The target was a PqqD family protein.

Target sequence: MAIPFIMMSLDKPRKLRFGMGAMVEFEQLTGIKLMELNDEMSMDVCSKLLWIMLKQEDKELTLEKTCELIDEYAESITEVITAITKAIEAAFQKETNHPNVKPLKK

Starting nanobody, numbered sequentially along its chain: QVQLQESGGGLVQAGGSLRLSCAASGYSIILSIMGWYRQAPGKEREFVAAIRPSGIADYADSVKGRFTISRDNAKNTVYLQMNSLKPEDTAVYYCAARHLFEPDKDYWGQGTQVTVSS

Computed backbone of the complex, before any changes:
Amino acid sequence: MAIPFIMMSLDKPRKLRFGMGAMVEFEQLTGIKLMELNDEMSMDVCSKLLWIMLKQEDKELTLEKTCELIDEYAESITEVITAITKAIEAAFQKETNHPNVKPLKK
Amino acid sequence: QVQLQESGGGLVQAGGSLRLSCAASGYSIILSIMGWYRQAPGKEREFVAAIRPSGIADYADSVKGRFTISRDNAKNTVYLQMNSLKPEDTAVYYCAARHLFEPDKDYWGQGTQVTVSS
């Protein structure tokens, strides 16, 4: 029943989790509703998402330190976005996750 | 607004290969489950392949080992590589999308014809 975490290598292996607390904190911190993530993920949004997800397991972590970890240890910005995406998927996965075989009416 | 546009279909000899593309516009696929479905004349539309935002793919038994689904989020496009094609693969192939946050809403393309001659 627990939302699983995703592993990401930075200064050490670190856990990312996008649980309810992280979701609430993200919305409170940014004013951005969760549904608005679909259209674009700015560097401001990505850095805050990564930070909030990481601090689930490292409560002392700051946004500034998170940005330093990205700069020093991430292989690319693409790696950061991929990790965030995996954590989000883990929080929202369901058993029936394929489109219907027939088109939806309306 | 939201549009899924399939391309890459055509006529091919049995044993041949085709690569289908589905380009999305007005819609980012980064958090969507993308899929390919097909419908032959007189038959019901059937599942072919799907790929999650994480990259995990699933396939119908009839195409496993022959077809490969992939996604390129930077190009907002999903692909279906079809190898070792058989006449029974002849169908209209449809691209479909379902956003993780909107599980009740599917988007569909208009389809692209694939014809495999013996």

None of these binders was made or tested, so all structures and binding effects are predictions.

## Mutant 1: Leu101

The first edit put leucine in place of Phe101, a CDR3 residue resting against the target's hydrophobic Leu34, Met35, Ile88 and Phe92. Predicted affinity was lower, and the starting nanobody remained the working design. The mutant could not be placed reliably on the target, leaving the cause unclear.

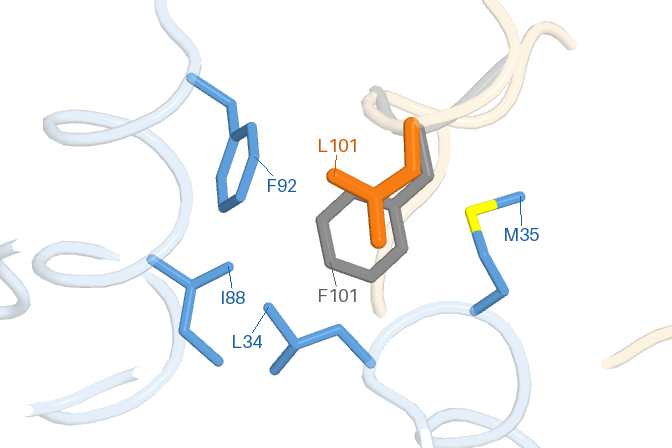
Leucine (orange) in place of Phe101 (gray), with target Leu34, Met35, Ile88 and Phe92 (blue). Each close-up shows one of several predicted models, with close polar atoms joined by dashes; the discussion ignores those that don't recur across predictions.

## Mutant 2: Leu52

Leucine was tried in place of Arg52, which lay in CDR2 against target Glu89 and Asn97. Predicted affinity hardly moved, and arginine stayed. Leucine kept the Glu89 contact, suggesting that a positive charge was dispensable here.

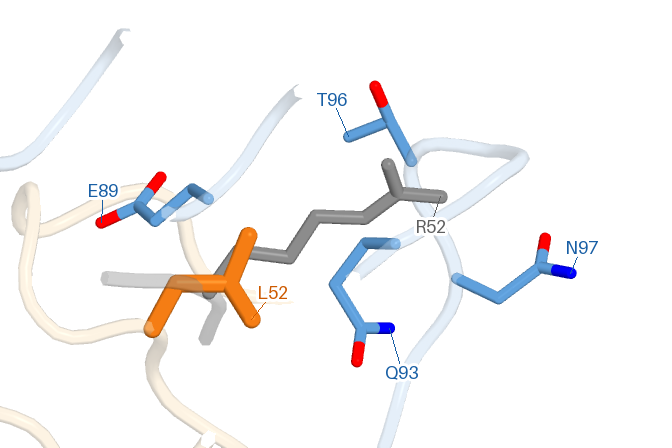
Leucine in place of Arg52, with target Glu89 and Asn97.

## Mutant 3: Thr30

In CDR1, threonine went in place of Ile30, which grazed target Asn38, Ile81 and Thr85. With predicted affinity about the same, the edit was dropped. Threonine made no lasting contact, so isoleucine's light touches had probably contributed little.

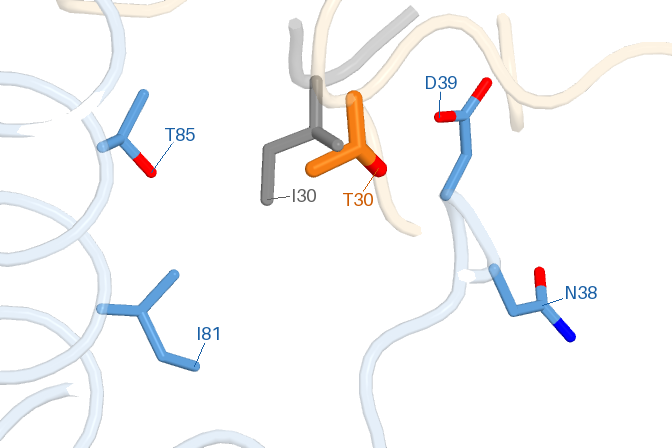
Threonine in place of Ile30, with target Asn38, Ile81 and Thr85.

## Mutant 4: Gln28

This mutant carried glutamine in place of Ser28, a CDR1 residue just within reach of target Asn38 and Asp39. Predicted affinity was similar, and serine stayed. Glutamine settled against Asp39, and binder Ile33 met target Pro99, without evident benefit.

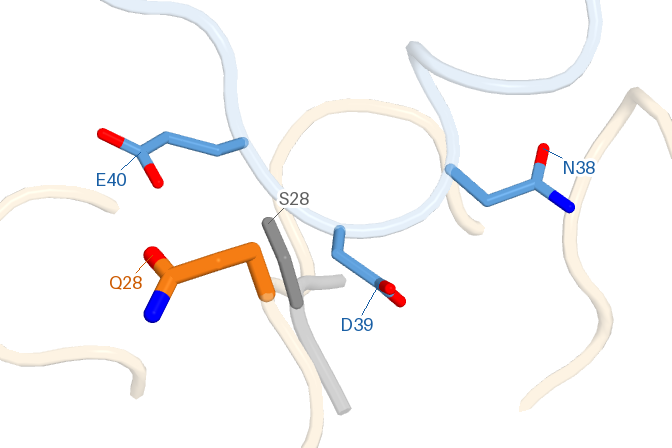
Glutamine in place of Ser28, with target Asn38, Asp39 and Glu40.

## Mutant 5: Tyr30

Next came tyrosine in place of Ile30, the residue skimming target Asn38, Ile81 and Thr85. Predicted affinity was higher, and this mutant became the working design.

Tyrosine lay against target Leu37, Asn38, Asp39, Met41 and Thr85, and hydrogen-bonded to Thr85. Its broad ring and hydroxyl probably let it bridge a loop and a helix that isoleucine and threonine could not span. Elsewhere, binder Asn73 reached target Asp39, while binder Asp106 loosened from target Leu104.

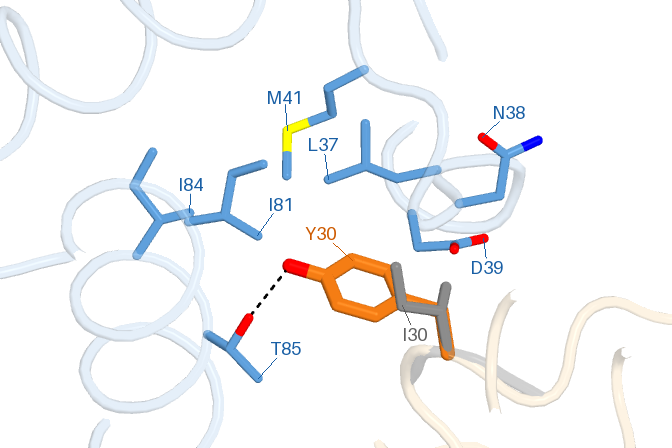
Tyrosine in place of Ile30, the old binder overlaid on the new pose, with target Leu37, Asn38, Asp39, Met41 and Thr85.

## Mutant 6: Asn106

Asparagine in place of Asp106 removed a CDR3 charge that brushed target Leu104. Predicted affinity held level, and the edit was set aside. Asparagine only grazed target Val101 and Lys102, consistent with a marginal position in this pose.

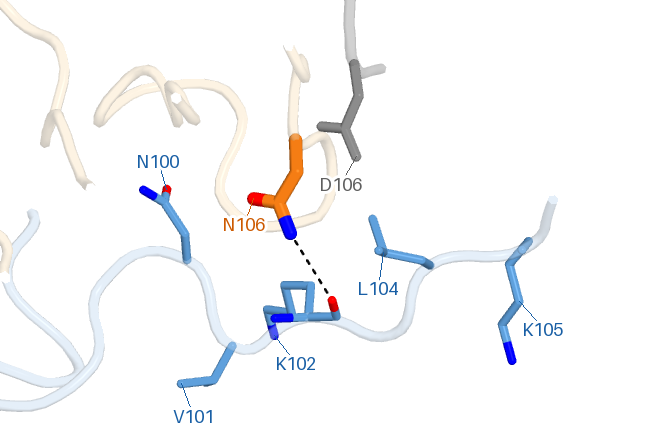
Asparagine in place of Asp106, with target Val101, Lys102 and Leu104.

## Mutant 7: Gly58

Glycine went in place of Asp58, a CDR2 residue without a stable target contact. There was no appreciable change in predicted affinity, so aspartate remained. Glycine lightly touched target Val101, and the missing side chain apparently cost little.

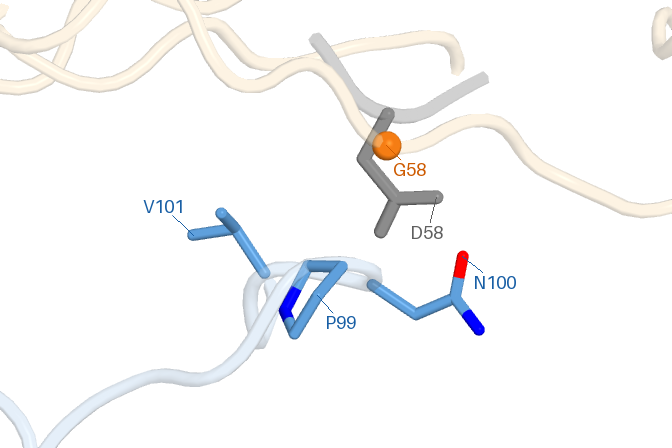
Glycine in place of Asp58, with target Pro99, Asn100 and Val101.

## Mutant 8: Ala101

Alanine in place of Phe101 removed the ring lying against target Leu34, Met35, Ile88 and Phe92. The mutant had higher predicted affinity, and Ala101 joined Tyr30 in the working design.

Alanine still touched Met35 and Phe92, while binder Leu31 now reached target Leu34. A methyl group may have let neighboring residues settle onto the hydrophobic patch. Size alone was no explanation, however, since the intermediate leucine had lowered predicted affinity, albeit before Tyr30 was present.

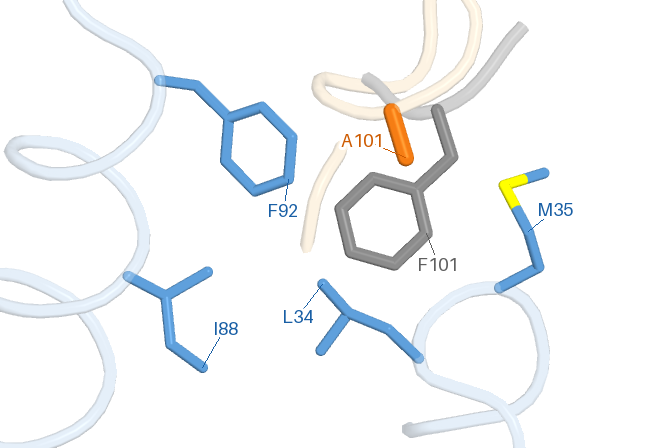
Alanine in place of Phe101, with target Leu34, Met35, Ile88 and Phe92.

## Mutant 9: Glu104

Glutamate in place of Asp104 lengthened a CDR3 side chain that skimmed target Lys102. Predicted affinity was essentially unchanged, and the edit was discarded. Despite its reach and complementary charge, glutamate found no steady partner, although binder Ser28 gained contact with target Asn38.

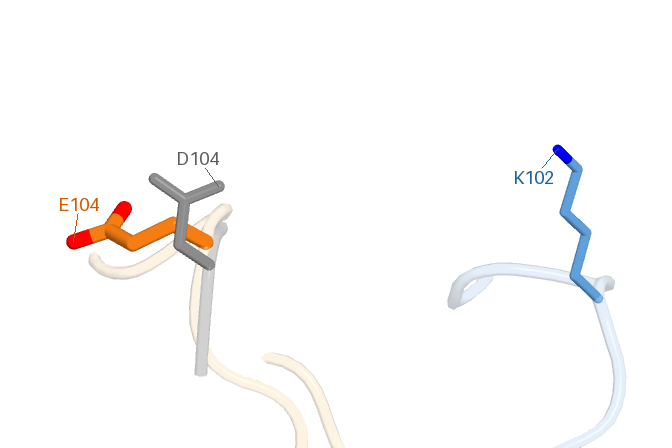
Glutamate in place of Asp104, with target Lys102.

## Mutant 10: Phe97

Phenylalanine was put in place of Ala97, a CDR3 residue with no persistent target contact. Predicted affinity stayed much the same, and alanine was retained. The ring did not engage the target either, and binder Ala101 lost contact with target Met35.

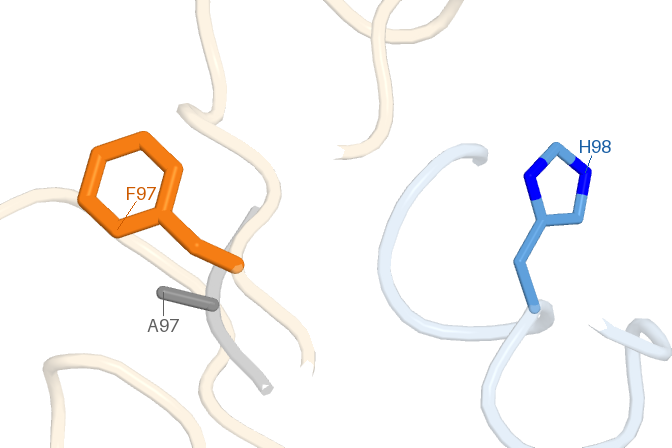
Phenylalanine in place of Ala97, with target His98.

## Mutant 11: Val53

In CDR2, valine went in place of Pro53, which lightly touched target Thr85 and Glu89. Lower predicted affinity kept it out of the working design.

Valine contacted Glu89 and hydrogen-bonded to it through the binder backbone, but binder Arg52 lost its packing and salt bridge there. Because leucine had been tolerated at 52, the lost charge pairing was probably not the whole cause. Proline's rigid ring may also have helped shape the loop.

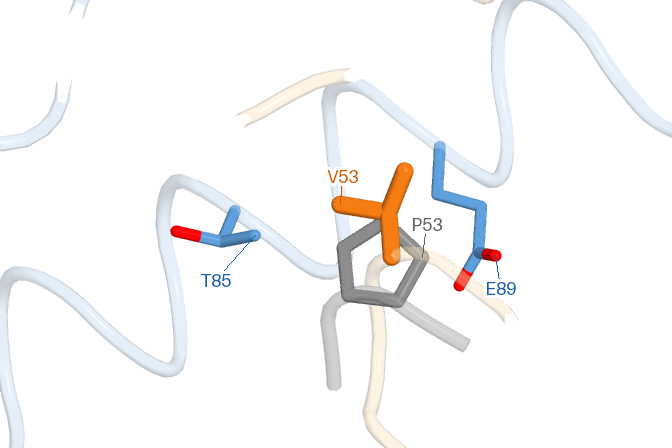
Valine in place of Pro53, with target Thr85 and Glu89.

## Mutant 12: Lys30

Lysine was tried in place of Tyr30, which contacted target Leu37, Asn38, Asp39 and Met41 and hydrogen-bonded to Thr85. Predicted affinity was far lower, so tyrosine stayed. No dependable pose emerged, but a flexible, charged chain was plausibly a poor substitute for the ring, even near the acidic Asp39.

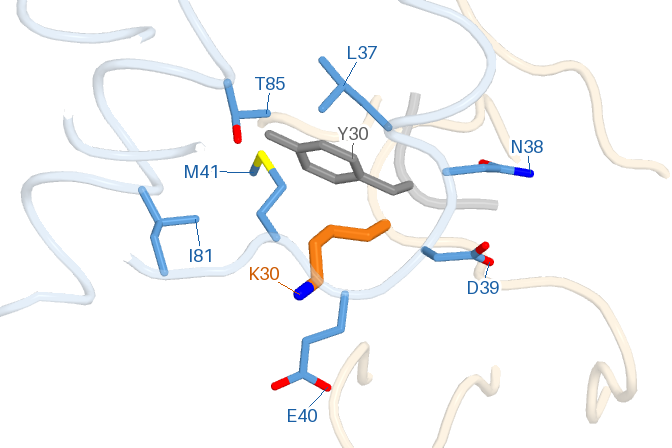
Lysine in place of Tyr30, with target Leu37, Asn38, Asp39, Met41 and Thr85.

## Mutant 13: Thr58

Threonine went in place of Asp58, which still lacked a steady target partner. Predicted affinity was comparable, and the edit was not kept. Threonine found no partner either, suggesting, as glycine had, that this side chain mattered little in this pose.

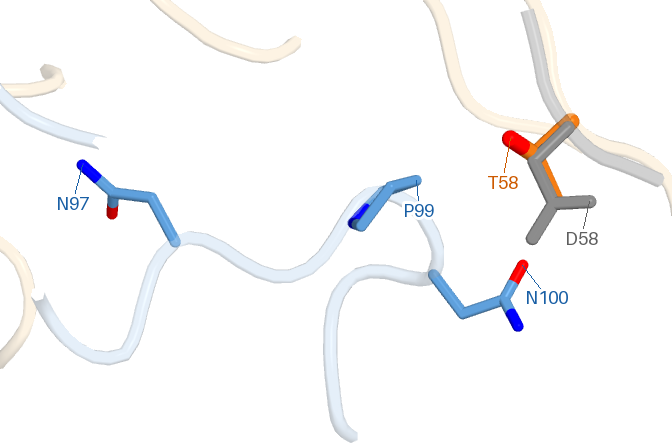
Threonine in place of Asp58, with target Asn97, Pro99 and Asn100.

## Mutant 14: Tyr52

Tyrosine was placed at position 52, where arginine formed a salt bridge with target Glu89. Predicted affinity remained about level, leaving the working design unaltered.

The ring lay against target Glu89 and Pro99, and tyrosine hydrogen-bonded to the target's His98 backbone. Binder Tyr37 traded contact with Pro99 for a hydrogen bond to the backbone of target Val101. Binder Trp108 met target Pro103, while binder Ala101 left target Met35. These gains and losses may have cancelled.

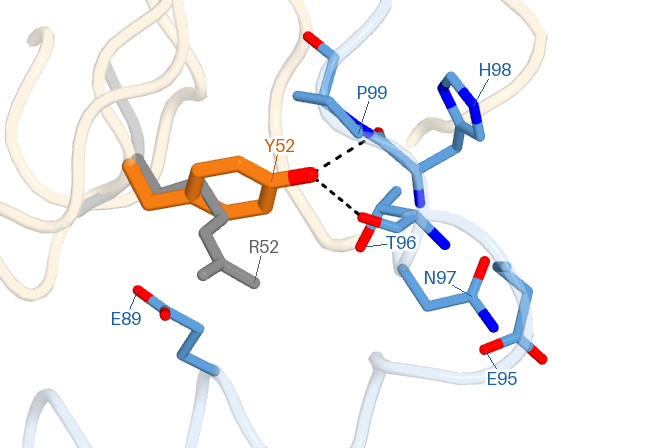
Tyrosine in place of Arg52, with target Glu89, His98 and Pro99.

## Mutant 15: Asn28

Asparagine went in place of Ser28, which now brushed target Leu37 and Asn38. Little changed in predicted affinity, and serine was kept. Asparagine rested against Asn38, binder Asp58 met target His98, and binder Asp106 and Trp108 engaged target Asn100, while binder Ala101 left target Phe92. As with glutamine, an amide here seemed to offer no net advantage.

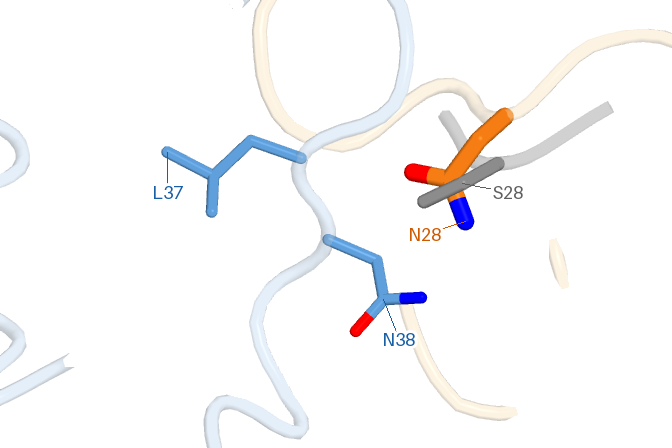
Asparagine in place of Ser28, with target Leu37 and Asn38.

## Mutant 16: Thr52

Threonine was put in place of Arg52, the salt-bridge partner of target Glu89. Predicted affinity was higher, and the edit entered the working design.

Threonine touched and hydrogen-bonded to Glu89, and the pose shifted. Binder Tyr37 left target Pro99 to lie against target Leu104 and hydrogen-bond to its backbone, while binder Arg98 also reached Leu104. A short hydroxyl-bearing side chain may have held Glu89 while permitting a fit that the larger arginine, leucine and tyrosine did not.

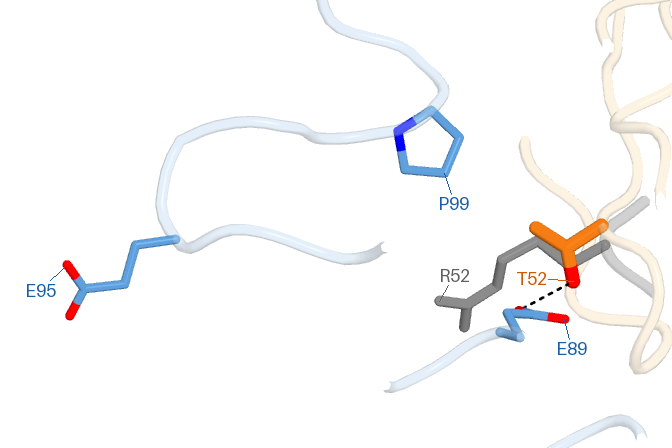
Threonine in place of Arg52, with target Glu89, Glu95 and Pro99.

## The final design

The best design combined Tyr30, Thr52 and Ala101. Its predicted affinity was far higher than the starting nanobody's, and its interface was modelled with moderate confidence.

Final sequence: QVQLQESGGGLVQAGGSLRLSCAASGYSIYLSIMGWYRQAPGKEREFVAAITPSGIADYADSVKGRFTISRDNAKNTVYLQMNSLKPEDTAVYYCAARHLAEPDKDYWGQGTQVTVSS

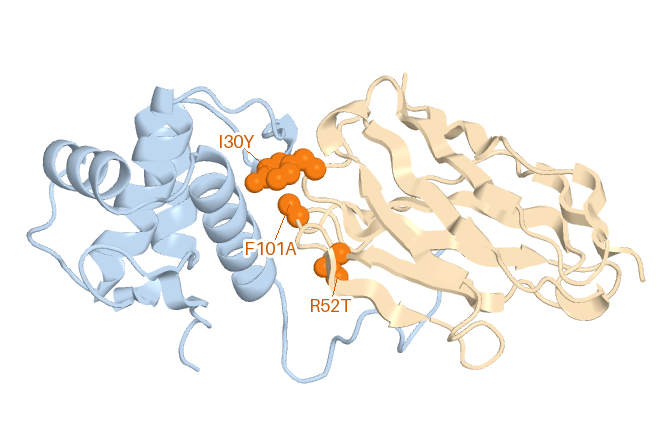
The final complex, with the target pale blue, the binder pale orange and the changed side chains as orange spheres.

## What this target wants from a binder

The predictions favored tyrosine at binder position 30, spanning the target's Leu37 to Met41 loop and Thr85. At target Glu89, they favored small hydrogen-bonding residues, binder Thr52 and the unvaried Ser54, with Pro53 between them. On the hydrophobic patch around target Leu34, Ile88 and Phe92, they preferred alanine at binder position 101, accompanied by Leu31 and Leu100. Binder Tyr37, Arg98, Asp104, Asp106 and Trp108 held the target's tail from Pro103 to Lys106, although tail contacts varied among mutants and were a less certain guide.

The edits to avoid, by these predictions, were lysine at binder position 30 above all, then valine at 53 and leucine at 101. Those tried at 28, 58, 97, 104 and 106 made little difference, even when they added contacts.